Engineer: The target is the molybdopterin synthase sulfur carrier subunit from a Planctomycetaceae bacterium: MNVQIRLFAAARDVAGCDRVEVLLPDMATAADLRTAISKQYPKLDASIRHSLLAINNQYADDATIIPANADIAWIPPVSGG

The starting design is a nanobody, numbered sequentially along its chain: QVQLVESGGGLVQAGGSLRLSCAASGSISSFELLGWYRQAPGKQRELVAVIVDGAPTRYADSVEGRSTISSDNAKNTVYLQLSSLKPEDTAVYYCNAERPIDEGSDDEYNYWGQGTQVTVSS

A model of the two together, with the target as the first chain:
Amino acid sequence: MNVQIRLFAAARDVAGCDRVEVLLPDMATAADLRTAISKQYPKLDASIRHSLLAINNQYADDATIIPANADIAWIPPVSGG
Amino acid sequence: QVQLVESGGGLVQAGGSLRLSCAASGSISSFELLGWYRQAPGKQRELVAVIVDGAPTRYADSVEGRSTISSDNAKNTVYLQLSSLKPEDTAVYYCNAERPIDEGSDDEYNYWGQGTQVTVSS
Repeated sequence: MNVQIRLFAAARDVAGCDRVEVLLPDMATAADLRTAISKQYPKLDASIRHSLLAINNQYADDATIIPANADIAWIPPVSGG
Repeated sequence: QVQLVESGGGLVQAGGSLRLSCAASGSISSFELLGWYRQAPGKQRELVAVIVDGAPTRYADSVEGRSTISSDNAKNTVYLQLSSLKPEDTAVYYCNAERPIDEGSDDEYNYWGQGTQVTVSS
């Protein structure tokens, strides 16, 4: 399945766009998404390590299954990095 | 073009409260991110609070439990309520907004205000 992730702040600057599409298997988890981003968009790898993923208005843990047509946002890190 | 103007800063004693306002010259309903940052002298700018459409509101650890970010689309204004203020909260506070990038437009997509000074005395 294809999912779209909305980018903000530094991730947007690094990517040069406000969103990216990522190809995932069905029933993929948020951990699988982080791995897929690192492979498909290597320039974003540093940004993803300290960011949060919000899926359908909830912050996702690594085990969260990504639903079809999910609204996915890459939330900027807070201080403490 | 949208302009952001912060207000509500000033001198306040430790333990006090302030409400910062960020007035936009245009509609804020199209923005996907509305946020507040701060910068103390000699330090890097840091995120204080952010609203991202489709995500829970997020706060820096240093202000969690004593700050609230909100928006009023009818007034095109973003607010930051700060309470239990400490001397380490002394900084210039900046409003930030981001909207989707529209291909083929020269319009800006990331907006910053000029800042409002907050000074907390002990």

How does it sit?

Analyst: Every structure and binding outcome here is computed rather than measured. Binder Leu33 and Val52 cover target Phe8, while binder Arg58 lies against target Leu52 and Val78. Binder Glu32 forms salt bridges with target Arg6, Arg12 and Arg19, and Glu98 in CDR3 also pairs with that Arg12. Each variant is compared with the parent sequence, meaning the best design so far, and all replacements are in the binder.

Engineer: Does combining Glu32→Thr, Asp53→Glu and Arg99→Tyr weaken binding?

Analyst: Yes, predicted binding is far weaker, with no reliable pose. Threonine removes the CDR1 charge facing the target's arginines, a plausible cause. However, binder positions 53 and 99, whose backbones bond to target Arg6 and Arg12 respectively, change too.

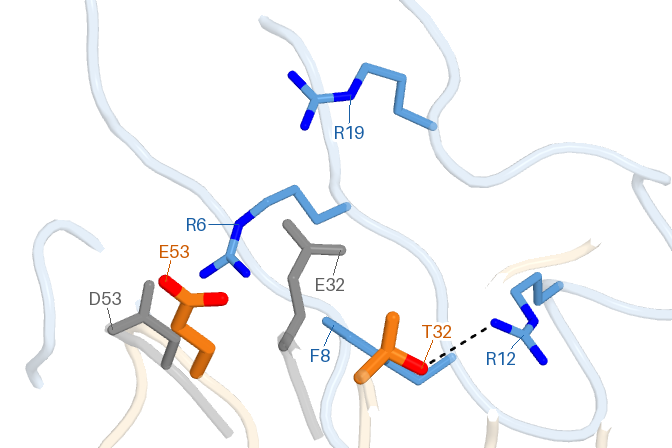
Glu32→Thr and Asp53→Glu, with old side chains gray, new ones orange, and target Arg6, Phe8, Arg12 and Arg19 blue. The close-ups each come from a single predicted structure, whose polar contacts are dashed; the text counts only contacts that most of the models share.

Engineer: After Leu33→Tyr, Pro56→Leu and Asn110→Arg, does the binder attach better?

Analyst: Yes, it is predicted to attach better, and this becomes the parent sequence. In CDR3, where Asn110 has no steady contact, arginine forms a salt bridge with target Asp13 and bonds to the backbone of target Ala9. Tyr33 keeps leucine's packing against target Phe8 and Pro76. Leu56 rests on target Tyr59 and Ile75, and CDR2 gives up backbone bonds to target Asn57 while its Asp53 gains a salt bridge with target Arg6. The new charge pairs may help, but no replacement is isolated.

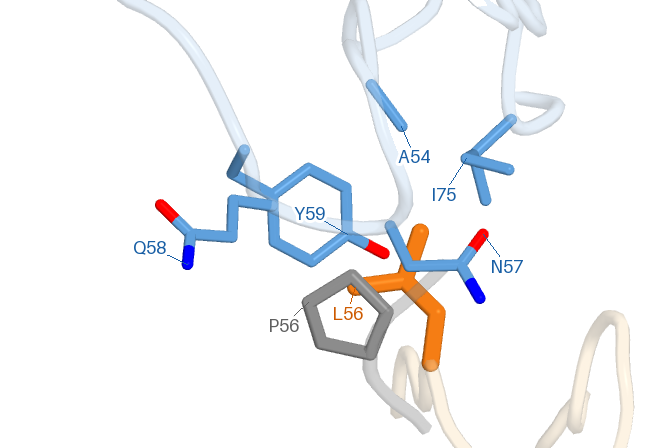
Pro56→Leu beside target Asn57, Gln58, Tyr59 and Ile75.

Engineer: Is weaker binding expected from Tyr33→Phe, Asp53→Asn and Arg58→Gln?

Analyst: Yes, weaker binding is predicted. Phe33 retains the ring's packing, but Asn53 trades the salt bridge for hydrogen bonds to target Arg6 and Asn57. Gln58 still touches target Leu52 and Val78, yet lacks arginine's bonds to the target backbone at Ile75 and Pro76. Either loss in CDR2 could matter.

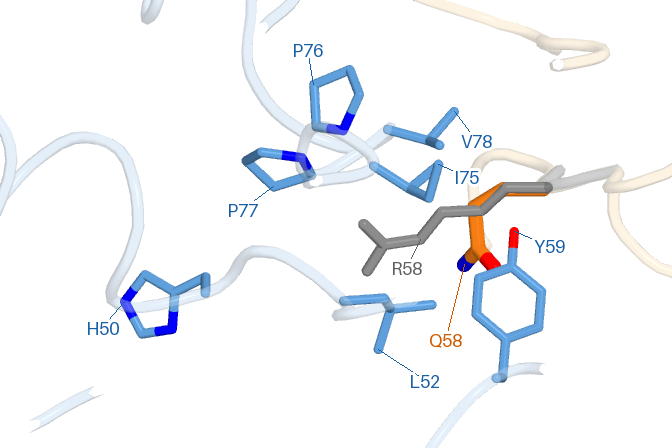
Arg58→Gln among target Leu52, Ile75, Pro76 and Val78.

Engineer: Evaluate Val50→Tyr, Arg58→Ile and Tyr109→Met: better binder, worse or equivalent?

Analyst: A far worse binder in the prediction, with no dependable placement. Binder Val50 and Tyr109 only graze the target in the parent sequence. Isoleucine cannot supply Arg58's side-chain hydrogen bonds, and tyrosine at 50 might crowd target Ile75.

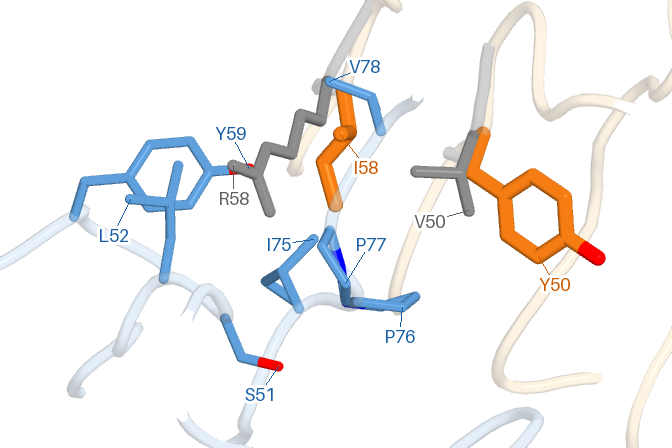
Arg58→Ile and Val50→Tyr laid onto the parent pose near target Leu52, Ile75 and Val78.

Engineer: Predict the consequence of Leu56→Tyr, Arg58→Leu, Glu98→Thr and Arg110→Tyr for target engagement.

Analyst: Probably much weaker engagement, and no clear pose emerges. The binder loses Arg58's hydrogen-bonding tip and the CDR3 charges paired with target Arg12 and Asp13. Those losses could suffice, so the larger side chain at 56 cannot be judged.

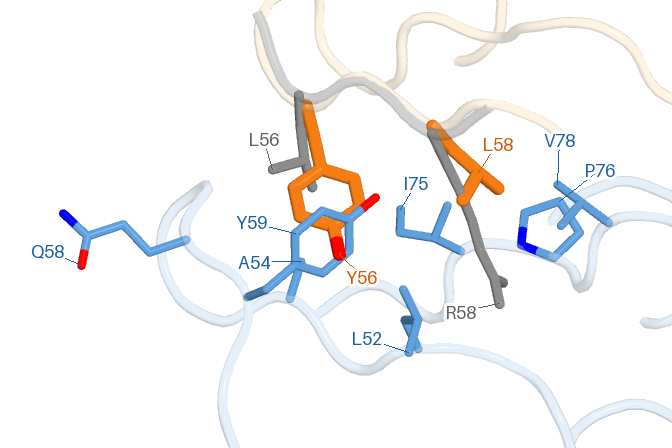
Arg58→Leu and Leu56→Tyr overlaid on the parent pose by target Leu52, Tyr59 and Ile75.

Engineer: Consider Tyr33→Arg, Tyr59→Phe and Glu98→Leu. Do they raise, lower or preserve binding?

Analyst: They lower predicted binding sharply, leaving the pose uncertain. The binder's Tyr59 only brushes target Val78, so suspicion falls on the others. Arg33 puts a charge where a ring covers target Phe8 and Pro76, and Leu98 cannot form a salt bridge with target Arg12.

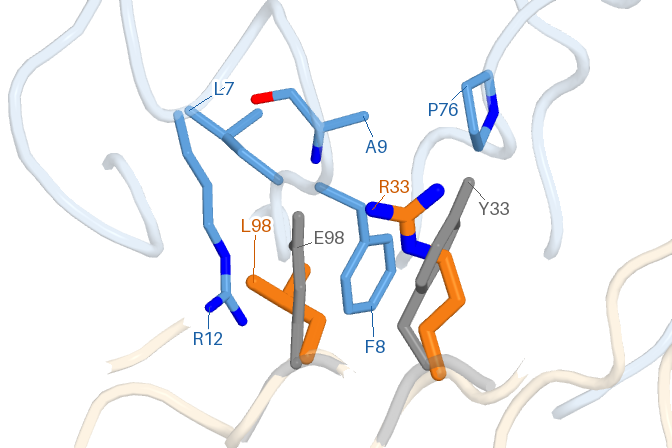
Tyr33→Arg and Glu98→Leu placed on the parent pose with target Phe8, Arg12 and Pro76.

Engineer: Do Tyr59→Glu, Arg99→Glu and Ile101→Leu weaken binding?

Analyst: Yes, modelled binding weakens. Glu59 still skims target Val78, Glu99 keeps the backbone bond to target Arg12, and Leu101 sits against target Cys17 and Asp18 as isoleucine does. Binder Ala60 even gains packing against target Val78, so the contacts do not explain the decline.

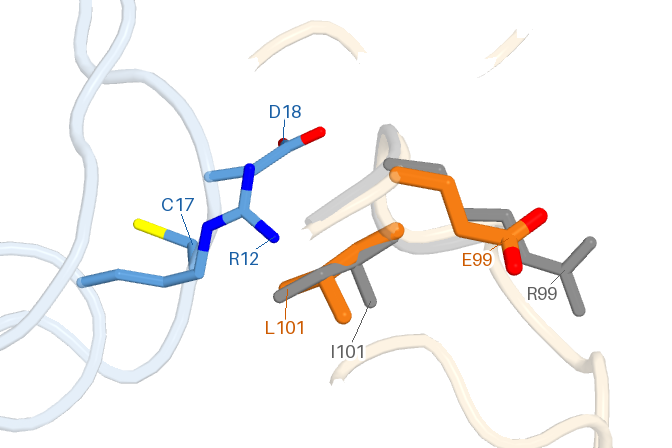
Ile101→Leu and Arg99→Glu with target Arg12, Cys17 and Asp18.

Engineer: With Glu32→Trp, Tyr33→Arg, Asp53→Gln and Leu56→Val, does the binder attach better?

Analyst: No, it is predicted to attach far less well, and cannot be placed reliably. Both acids paired with target Arg6 disappear, along with the tyrosine over target Phe8. That likely outweighs shortening the side chain against target Tyr59.

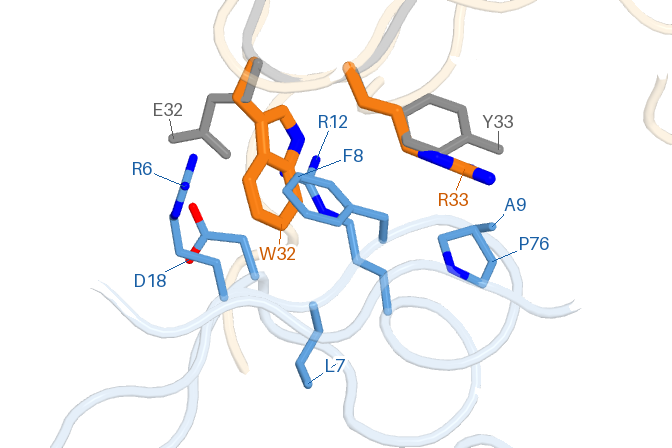
Glu32→Trp and Tyr33→Arg superposed on the parent pose near target Arg6, Phe8 and Arg12.

Engineer: Would one expect the Ala55→Val, Arg99→Tyr and Asp106→Gly variant to bind less well?

Analyst: No, one would expect better binding, and it becomes the parent sequence. In CDR2, Val55 reaches target Asn57, which the smaller alanine does not steadily touch. Binder Ala60 also settles against target Val78 and Ser79. Tyr99 keeps the backbone bond to target Arg12, and position 106 has no lasting contact either way. Added packing may contribute, though the credit cannot be divided.

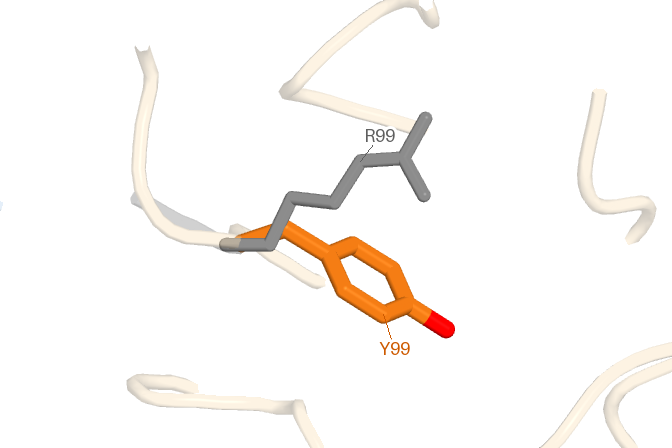
Arg99→Tyr, with no target residue close enough to be drawn.

Engineer: Evaluate Glu32→Leu, Tyr33→Arg, Asp53→Arg and Tyr59→Val: better, worse or equivalent?

Analyst: Far worse, as computed, without a trustworthy pose. Binder position 59 is marginal to the interface, but the other replacements remove acids and add arginines near target Arg6 and Phe8. Charge repulsion and lost ring packing are reasonable explanations.

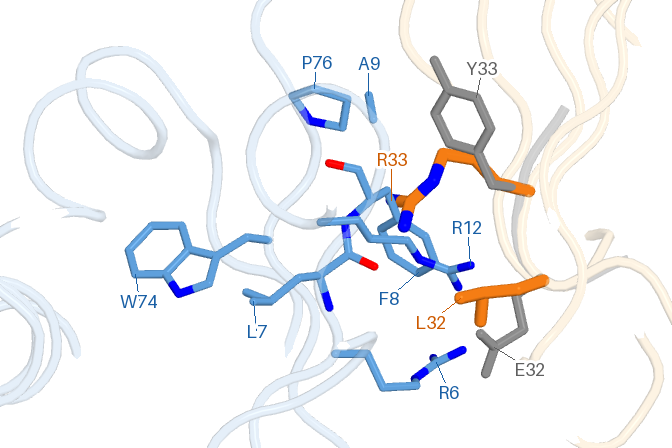
Glu32→Leu and Tyr33→Arg laid onto the parent pose beside target Arg6, Phe8 and Pro76.

Engineer: Predict what Glu32→Asp, Asp53→Glu, Arg58→Leu and Arg110→Val do to engagement.

Analyst: Probably much weaker engagement, with the binding mode unresolved. The acids facing target Arg6 keep their charge but change reach. Meanwhile, Leu58 cannot reproduce arginine's bonds to the target backbone at His50, Ile75 and Pro76, and Val110 cannot pair with target Asp13.

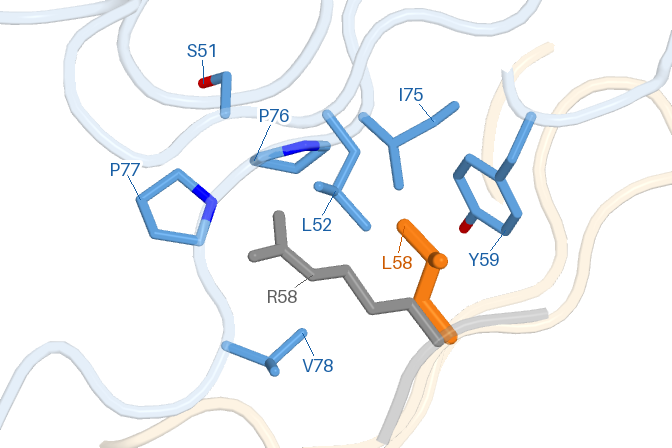
Arg58→Leu overlaid on the parent pose among target Leu52, Ile75, Pro76 and Val78.

Engineer: Consider Asp53→Leu, Arg58→Ile, Ile101→His and Arg110→Tyr. Is binding raised, lowered or preserved?

Analyst: Predicted binding is greatly lowered, and no pose is convincing. The binder's charged partners for target Arg6 and Asp13 go, together with Arg58's hold on the target backbone. These likely costs obscure whether histidine suits the spot beside target Cys17 and Asp18.

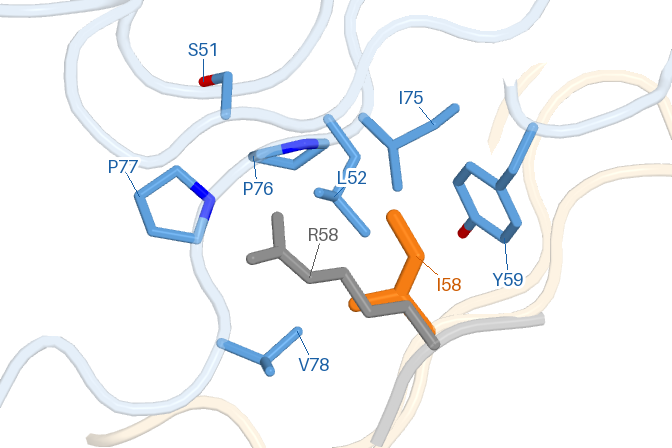
Arg58→Ile placed on the parent pose near target Leu52, Ile75 and Val78.

Engineer: Do Asp53→Tyr, Leu56→Asp and Glu98→Arg weaken binding?

Analyst: Yes, severely in the prediction, which gives no firm placement. Arg98 would face target Arg12 with a like charge, plausibly turning attraction into repulsion. Tyr53 also removes an acid from beside target Arg6, and Asp56 puts a charge where leucine lies against target Tyr59.

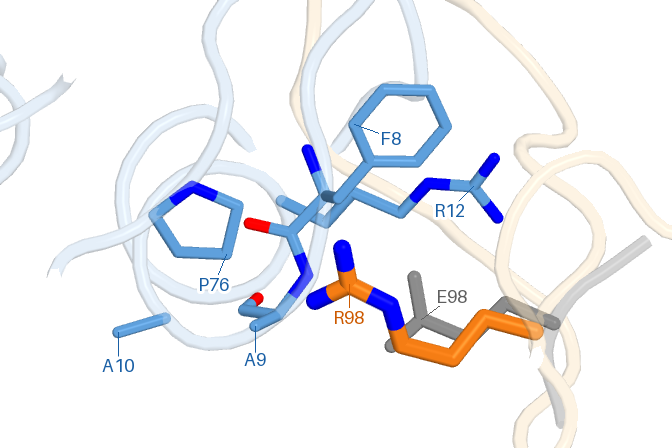
Glu98→Arg superposed on the parent pose with target Phe8, Ala9 and Arg12.

Engineer: After Phe31→Leu, Ile101→Glu, Gly104→Glu and Tyr109→Thr, does the binder attach better?

Analyst: Yes, modelled attachment improves, making this the parent sequence. Glu101 keeps the contacts with target Cys17 and Asp18, adding a hydrogen bond to the latter's backbone and a salt bridge with target Arg12. Thr109 hydrogen-bonds to that arginine, which tyrosine only grazes, while binder Glu32 loses its bridge to it. Binder positions 31 and 104 make no steady contact. Better polar pairing around target Arg12 may outweigh placing an acid near target Asp18.

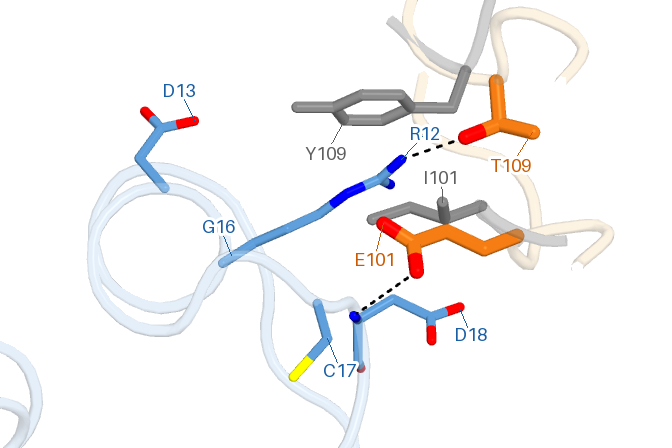
Ile101→Glu and Tyr109→Thr beside target Arg12, Asp13, Cys17 and Asp18.

Engineer: Is weaker binding expected with Glu32→Ser, Leu56→Ser and Arg58→Tyr?

Analyst: Yes, far weaker binding is predicted, with no credible pose. The serines offer neither Glu32's charge for target Arg6 and Arg19 nor Leu56's bulk along target Asn57 to Tyr59. Tyrosine probably cannot match Arg58's network of hydrogen bonds either.

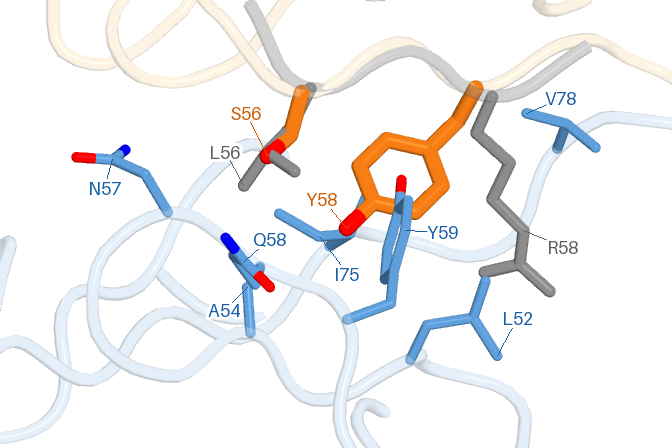
Arg58→Tyr and Leu56→Ser laid onto the parent pose by target Leu52, Asn57, Tyr59 and Ile75.

Engineer: Evaluate Tyr59→Leu, Glu98→Gln and Glu101→Trp: better, worse or equivalent?

Analyst: A worse binder, by prediction. Leu59 stays peripheral, Gln98 bonds to the target backbone at Leu7 instead of Ala9, and Trp101 spreads over target Arg12 and Gly16 to Asp18. The salt bridges to target Arg12 vanish, as does binder Tyr99's backbone bond to it, suggesting that packing does not substitute for charge here.

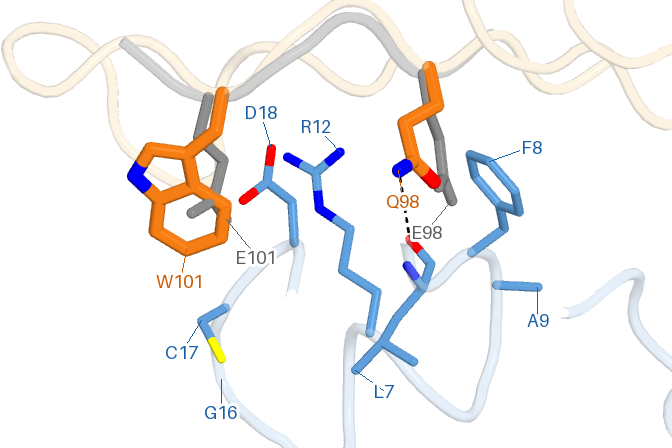
Glu101→Trp and Glu98→Gln with target Leu7, Phe8, Arg12 and Asp18.

Engineer: Predict the consequence of Glu32→Asp, Leu56→Phe, Pro100→Asn and Thr109→Leu for engagement.

Analyst: Probably much weaker engagement. Phe56 adds packing against target Ala54 and Ile75, but the shorter Asp32 loses target Arg19 while keeping Arg6. Leu109 drops the hydrogen bond to target Arg12, and Asn100 loses proline's faint contacts. Binder framework residues Glu46 and Leu47 also release target Ser79. The polar losses seem to outweigh the extra packing.

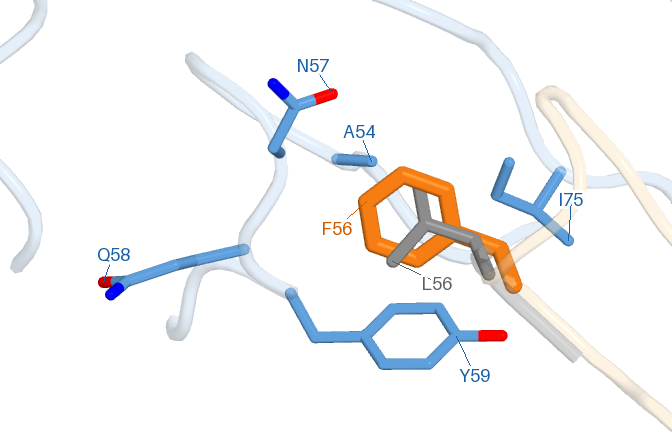
Leu56→Phe beside target Ala54, Asn57, Tyr59 and Ile75.

Engineer: Which design is best overall?

Analyst: The one carrying Phe31→Leu, Leu33→Tyr, Ala55→Val, Pro56→Leu, Arg99→Tyr, Ile101→Glu, Gly104→Glu, Asp106→Gly, Tyr109→Thr and Asn110→Arg. Its interface is confidently modelled, and it is predicted to bind far better than the start.

Its sequence is: QVQLVESGGGLVQAGGSLRLSCAASGSISSLEYLGWYRQAPGKQRELVAVIVDGVLTRYADSVEGRSTISSDNAKNTVYLQLSSLKPEDTAVYYCNAEYPEDEESGDETRYWGQGTQVTVSS

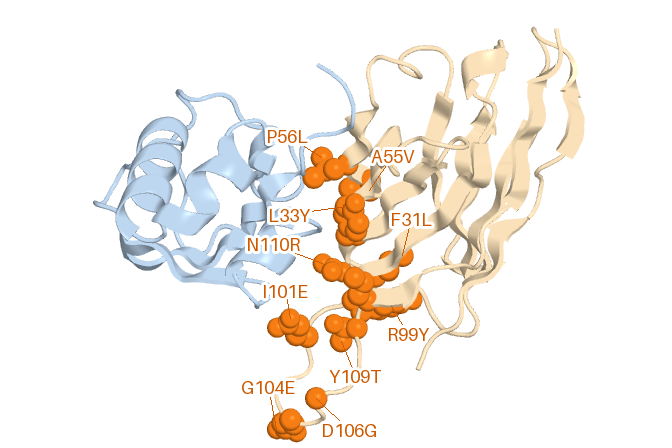
The final complex, with the target pale blue, the binder pale orange and side chains differing from the start as orange spheres.

Engineer: What does this target want from a binder?

Analyst: The predictions favor acids facing the target's arginines: binder Glu32 for Arg6 and Arg19, binder Asp53 for Arg6, and binder Glu98 and Glu101 for Arg12, supported by Thr109's hydroxyl. They favor binder Arg110 opposite target Asp13, and binder Arg58, which combines nonpolar packing with hydrogen bonds to the target backbone. For packing, they favor Tyr33 over target Phe8 and Pro76, with Val55 and Leu56 along target Asn57 to Tyr59.

Because replacements come in groups, these preferences are inferences. Still, every variant that alters binder Glu32, Asp53, Arg58 or Glu98, or puts arginine at 33, fares worse. The predictions favor avoiding those changes, and adding packing only where the salt bridges and Arg58's hydrogen bonds can stay.